Engineer: The target is the 4'-phosphopantetheinyl transferase Npt: MRDLLPPEVAVAVAEADDWVGELLPAERACLGERVVESRQRDFTAGRVCARRALARLGVPSVAVPSAPNRSPVWPAGVVGTITHTRGYCAAATARADQVRSVGMDAERHKELNAGVRRLIGLPEEWDDCARLPAGVSWPAVLFSAKETVYKVWHPVVGTWLDFHDARVELDPDSGLFTARITAARLDAAPVPDPPATITGRFAVDAGLVRTAAILLPR

The starting design is an 89-residue minibinder: MSEIVKFALEILQQDGSFSMKRNLYKKILMEVLIEVVGLDEEKAIEVAEKIVEKLFKKFDDDEERLEKFVKIVEKIEKTGSYEDVEDID

Structure prediction before any mutation:
């Protein structure tokens, strides 16, 4: 994940052998008492990564609880994001005066079924993917990019962004993606300057699809 | 089996990360809440998140979770309401 984000973003990664750690009391209070062991371990790994990313940013390592909408609560002046999949967890943090928003996503590299492809993609996006090199699940990359775009969008705009509200172009030579938000969704946004375009990076390696993006300050 | 349930089953059999599966469940449930109950988008998001959170906390097994989800959707279709399904057991 470090390779997909600029130097002003602090990143911590944990793989299966690094998931050891404890929740702080304010974090544990956000996790229900009847939650199964695997979910407790995933939630714990995410918060441990988040605290490591805060430390690497030079911010005191404090608890990262959940907001009512289940998103992580970052210290004042910090933006951040957490992602995990089987065998991989990452957190990213940045100072809000250097980075307006940050999003990232990690998925196991696999094919998506026809129903999921219909749910997530625009016809233009499938036409574009048909021209991309073989050996990659481009639907999985597209899904991950749209997850990252939502994570960048939502903290800034505060509204829902549906899969079809963004058109994503993938460039396999540069590892860049560009998401263009629809005019209708921009017009409906309750803020004065919603991001019309979100640019990020993707990589497909080691059985993972990874995507990340930031918004710079206006 | 309703067309909504058939659509859900096609999509939700996707193997994937916890986050991917959770988001697919949420998206389908939002569509059901909007189309069948008539909730606005903000309310549908809120309700879908609460139901999916409970579902994923209670059921580790993908097959059992999907079976419970189908029952939730069927109840929403039958009653036009989401309030009775928030208490999943």
């Amino acid at each position: 994940m470090r390779d997909l984000l600029p130097p002003e973003v602090a990143v911590a990664v944990a793989e299966a052998d690094d998931w050891v750690g404890e929740l702080l009391p304010a974090e544990r209070a956000c996790l229900g008492e009847r939650v199964v062991e695997s979910r407790q371990r995933d939630f714990t790994a995410g918060r441990v990564c988040a605290r490591r990313a805060l430390a690497r940013l030079g911010v005191p390592s404090v608890a990262v609880p959940s907001a009512p909408n289940r998103s992580p609560v970052w210290p004042a002046g910090v933006v951040g994001t957490i992602t995990h999949t089987r065998g991989y967890c990452a957190a990213a943090t940045a100072r809000a005066d250097q980075v307006r928003s940050v999003g990232m996503d990690a998925e196991r590299h696999k094919e998506l079924n026809a129903g999921v492809r219909r749910l997530i993609g625009l016809p233009e996006e499938w036409d574009d993917c048909a021209r991309l090199p073989a050996g990659v699940s481009w639907p999985a990359v597209l899904f991950s990019a749209k997850e990252t775009v939502y994570k960048v969008w939502h903290p800034v705009v505060g509204t829902w962004l549906d899969f079809h509200d963004a058109r994503v172009e993938l460039d396999p030579d540069s590892g860049l993606f560009t998401a263009r938000i629809t005019a209708a969704r921009l017009d409906a946004a309750p803020v004065p300057d919603p991001p019309a375009t979100i640019t990020g990076r993707f990589a497909v390696d080691a059985g993972l699809v990874r995507t990340a993006a930031i918004l710079l300050p206006r | 089996m309703s067309e909504i349930v058939k659509f859900a089953l096609e999509i939700l059999q996707q193997d994937g990360s916890f986050s991917m599966k959770r988001n697919l469940y949420k998206k389908i449930l939002m569509e059901v809440l909007i189309e069948v109950v008539g909730l606005d988008e903000e309310k549908a998001i809120e309700v879908a998140e609460k139901i999916v959170e409970k579902l994923f906390k209670k059921f580790d097994d993908d097959e059992e979770r999907l079976e419970k989800f189908v029952k939730i959707v069927e109840k929403i279709e039958k009653t036009g309401s989401y309030e009775d399904v928030e208490d999943i057991d």

How does it sit?

Analyst: All structures and outcomes here come from prediction, not measurement, and real binding may differ. The binder's first helix lies along target N113 to L119, and the following loop reaches target E107 and K110. Its second helix meets target V116, F143, E147 and D162, and its third touches target W160 and R70.

Engineer: Would you class M30R+E53Q as affinity-enhancing, affinity-reducing or neutral?

Analyst: Strongly affinity-reducing, by prediction. Binder M30 rests against target W160, and binder E53 forms a salt bridge with target R70. The variant adds charge at a nonpolar contact and removes it from an ion pair. It has no reliable pose, and either substitution could be responsible.

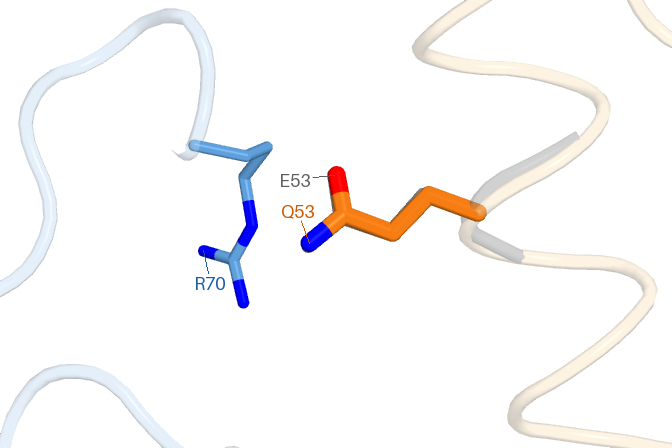
E53Q overlaid on the earlier pose near target R70, with the old side chain gray, the new one orange and target residues blue. The close-ups each come from a single predicted structure, whose polar contacts are dashed; the text follows the consensus of the predictions, so the two can differ.

Engineer: What does F7M+D60K do to the strength of the complex?

Analyst: It is expected to weaken it. The pose shifts, and binder position 7 trades target R118 for N113 and G115. Binder position 60 leaves target V36 and brings a positive charge near target R70. Repulsion may contribute, but the pair's effects cannot be separated.

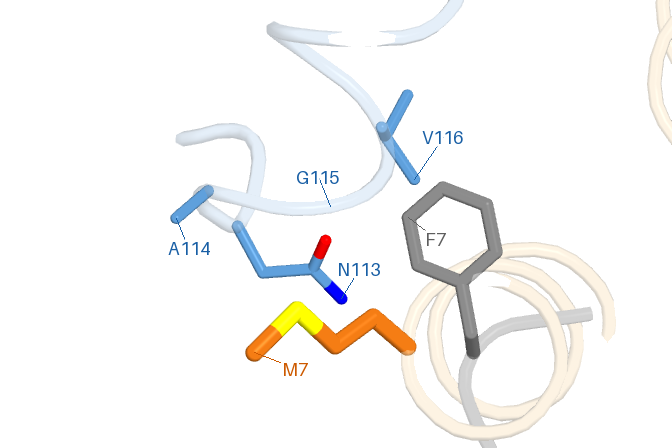
F7M near target N113 to V116, with the old binder overlaid on the new pose.

Engineer: How does K21M+K57E fare against the best design so far?

Analyst: Far worse in the prediction. Binder K21 has no lasting target contact, and K57 sits near the like-charged target R70, so reversing that charge looks sensible. Yet the variant finds no dependable placement, and the contacts do not explain why.

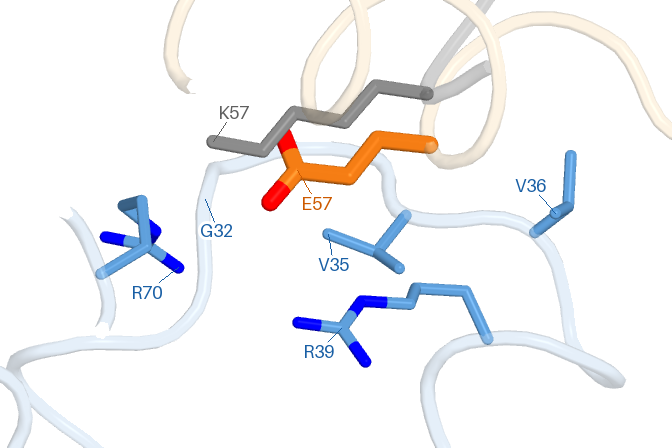
K57E with target V35, V36, R39 and R70.

Engineer: Does L24F+K27V retain, exceed or fall short of the starting design's binding?

Analyst: It is predicted to fall far short. Binder L24 touches target V116, while K27 lies against target L119 and pairs with D162. Valine cannot make that salt bridge, and phenylalanine may crowd its site, though the variant's pose is too uncertain to tell.

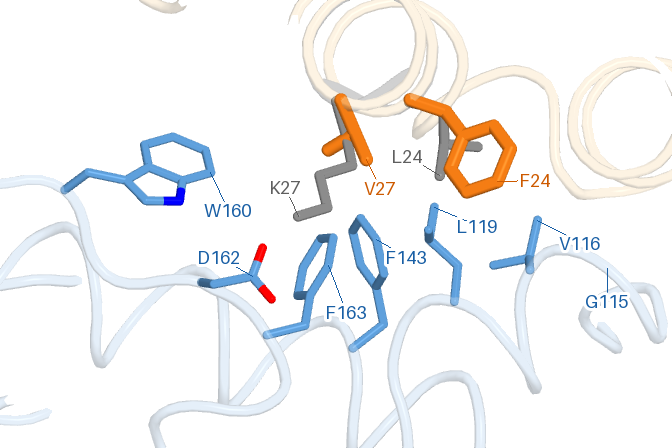
L24F+K27V overlaid on the earlier pose, with target V116, L119, F143 and D162.

Engineer: What happens to binding with E10K+Q14V?

Analyst: It probably deteriorates sharply, according to the model. Binder E10 pairs with target R118, and Q14 hydrogen-bonds to the backbone of target E111 and N113. Lysine reverses the charge, and valine's side chain cannot hydrogen-bond. No trustworthy pose emerges, so the starting design stays the best so far.

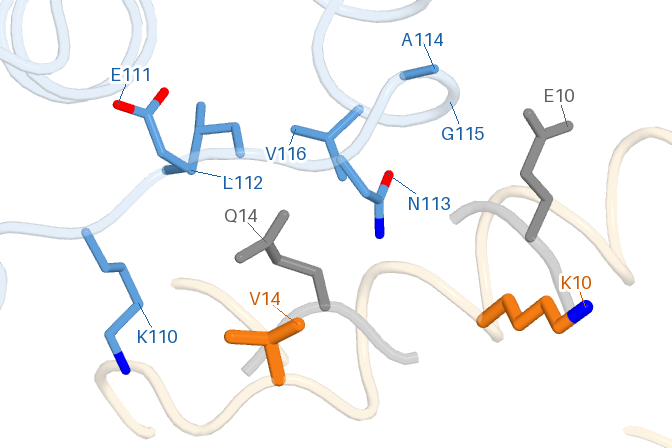
E10K+Q14V overlaid on the earlier pose, along target K110 to V116.

Engineer: How would you classify I11A+F18P?

Analyst: As affinity-enhancing in the prediction, and both substitutions carry forward. Binder A11 keeps the contact with target G115 and the backbone hydrogen bond to N113, but gives up L119. Binder position 18 moves from target R39 to H84, and binder D15 gains a salt bridge with target R86. Alanine may fit more easily against the glycine, and proline often suits the start of a helix.

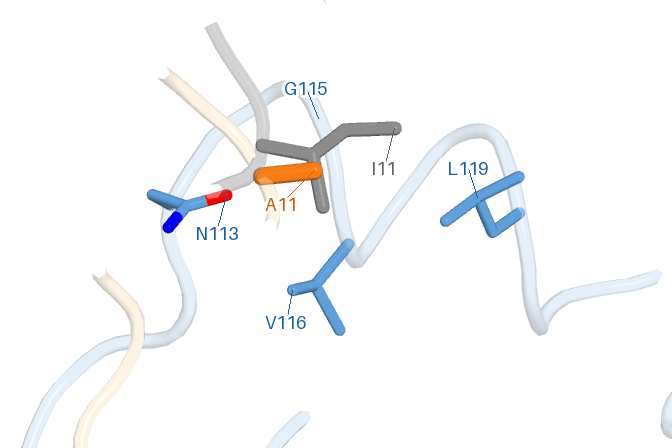
I11A with target N113, G115, V116 and L119.

Engineer: What does G16V+M20S do to the complex?

Analyst: It is predicted to strengthen it, becoming the best design so far. Binder G16 only grazes target E107, whereas V16 packs against target F143. Binder S20 keeps methionine's contacts with target F143 and E147 and hydrogen-bonds to E107 and E147. Added nonpolar surface and a hydroxyl between acids could each help.

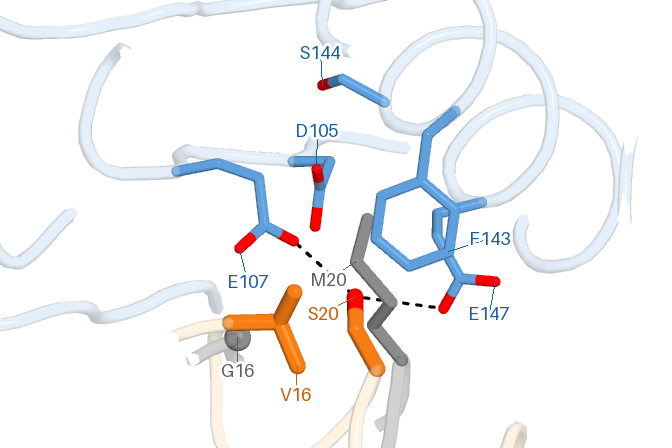
G16V+M20S with target D105, E107, F143 and E147.

Engineer: How does R22I+D60T compare with that design?

Analyst: It fares about equally in the model and is not kept. Binder I22 removes a positive charge near target R70. Binder T60 preserves the hydrogen bond to target V36's backbone but loses the salt bridge that D60 now makes with R39. A gain and a loss may cancel, or neither may matter much.

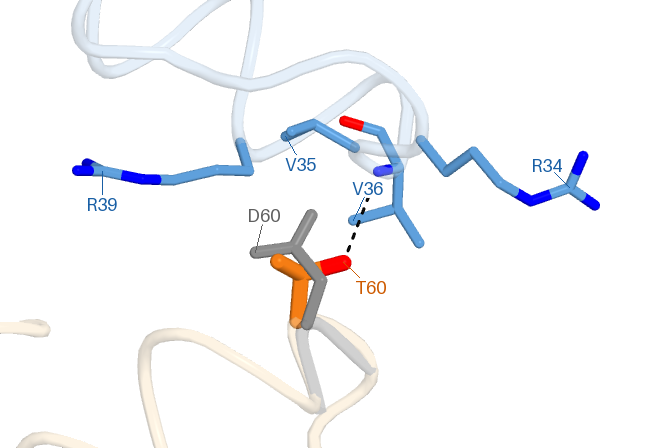
D60T with target R34, V35, V36 and R39.

Engineer: Does S20E+L24N match the binding of the best design so far?

Analyst: It falls far short, by prediction. Binder S20 sits between target E107 and E147, where another acid would likely be repelled. Binder L24 now nestles among target V116, F143 and F163, poor company for polar asparagine. The model cannot place this variant with confidence.

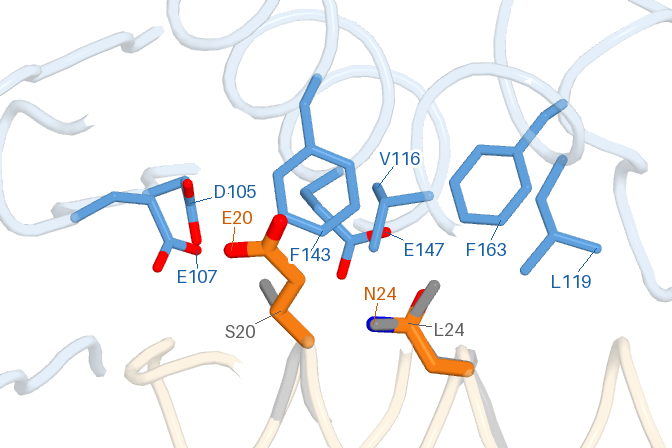
S20E+L24N overlaid on the earlier pose, with target E107, V116, F143, E147 and F163.

Engineer: What happens when the binder carries F7I+L24D?

Analyst: Predicted binding deteriorates severely. Binder F7 covers target G115, R118 and L119, and isoleucine changes that shape. Aspartate would put a charge into the nonpolar patch around binder L24, which seems the likelier problem, although there is no settled pose to inspect.

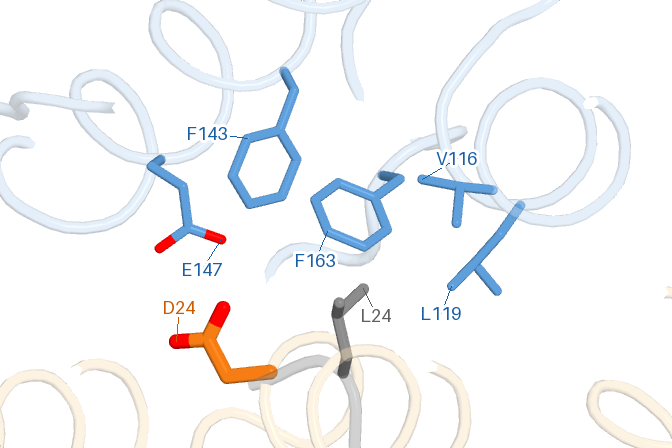
L24D with target V116, L119, F143 and F163.

Engineer: Is A11D+K26E enhancing, reducing or neutral?

Analyst: Strongly affinity-reducing, as computed. Binder D11 still touches target G115, but E26 lacks lysine's contact with target W160. Binder F7 also loses target G115, R118 and L119. Perhaps an acid at the close approach to G115 unseats the first helix.

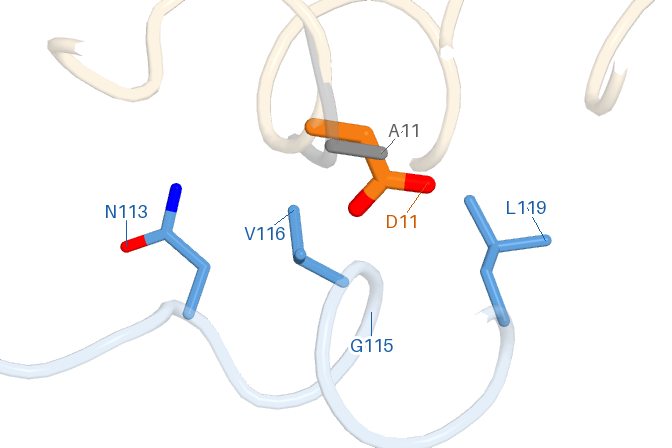
A11D with target N113, G115, V116 and L119.

Engineer: What does L24N+E31D do to the strength of the complex?

Analyst: It is expected to weaken it greatly, leaving the pose unresolved. Binder position 24 loses its hydrophobic side chain, and the shorter D31 may not reach target R118, which E31 pairs with. Every variant with a polar residue at 24 points the same way, though each carries a second substitution.

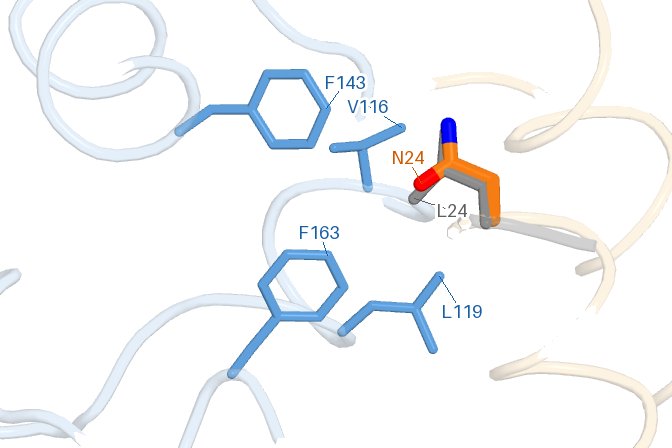
L24N overlaid on the earlier pose, with target V116, L119, F143 and F163.

Engineer: How does Q14R+R22A fare?

Analyst: Far worse than the best design so far, the model predicts. Binder Q14 hydrogen-bonds to target E111 and N113 and packs against L112 and V116, while R14 holds no stable contact. Binder A22 makes none either, and F7 loses target R118 and L119. Glutamine's amide both donates and accepts hydrogen bonds, which probably suits this loop better than a long, charged donor.

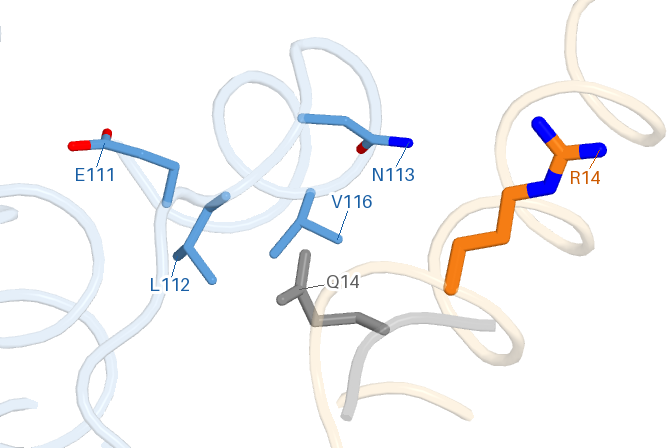
Q14R with target E111, L112, N113 and V116.

Engineer: Does D15E+S20M retain, exceed or fall short of the best design so far?

Analyst: It roughly retains the predicted binding and is not adopted. Binder E15 keeps the salt bridges to target R86 and K110. Binder M20 gives up serine's hydrogen bonds but adds contact with target F163. Position 20 seems to accept either side chain, so serine may not explain the earlier gain.

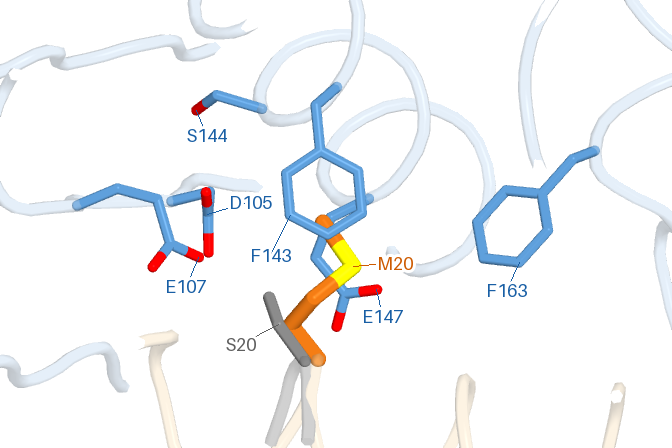
S20M with target E107, F143, E147 and F163.

Engineer: What happens to binding with F7L+K26M?

Analyst: It probably improves, by the prediction, and both substitutions are kept. Binder L7 touches target G115, R118 and L119 as phenylalanine does, and M26 replaces lysine against target W160. Binder A11 gains target V116, and S17 and S19 gain hydrogen bonds to target D105 and K151. Uncharged methionine may suit the tryptophan better, but neither substitution is tested alone.

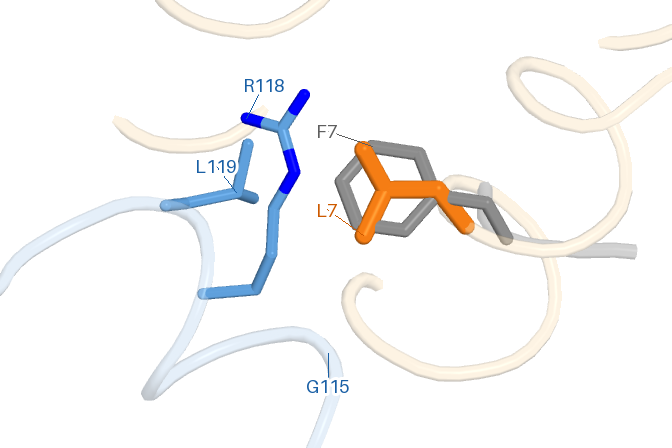
F7L with target G115, R118 and L119.

Engineer: Which design comes out best overall?

Analyst: The one carrying F7L+A11 in place of isoleucine, together with the other kept substitutions: in full, F7L+I11A+G16V+F18P+S20 in place of methionine, plus K26M. It has a confidently modelled interface and is predicted to bind far better than the start.

Its sequence is: MSEIVKLALEALQQDVSPSSKRNLYMKILMEVLIEVVGLDEEKAIEVAEKIVEKLFKKFDDDEERLEKFVKIVEKIEKTGSYEDVEDID

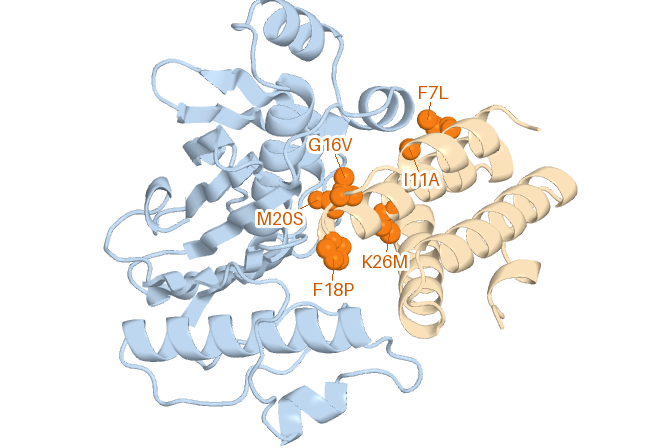
The final complex, with the target pale blue, the binder pale orange and side chains that differ from the start as orange spheres.

Engineer: What does this target want from a binder?

Analyst: The predictions favor a nonpolar core, with binder L24 against target V116, F143 and F163, V16 on F143, L7 on L119 and M26 on W160. They favor a small residue at binder position 11 beside target G115, proline at 18, and serine or methionine at 20.

Around that core, they favor binder Q14 bonding to the target's E111 to N113 loop, an acid at 15 for target R86 and K110, and binder K27 for target D162. Binder E10 and E31 are worth keeping along the target's N113 to R118 stretch.

They disfavor polar or bulkier residues at binder position 24, acids at 11, 20 or 26, lysine at 10 or 60, and replacing Q14. Since every variant pairs substitutions, each preference remains an inference.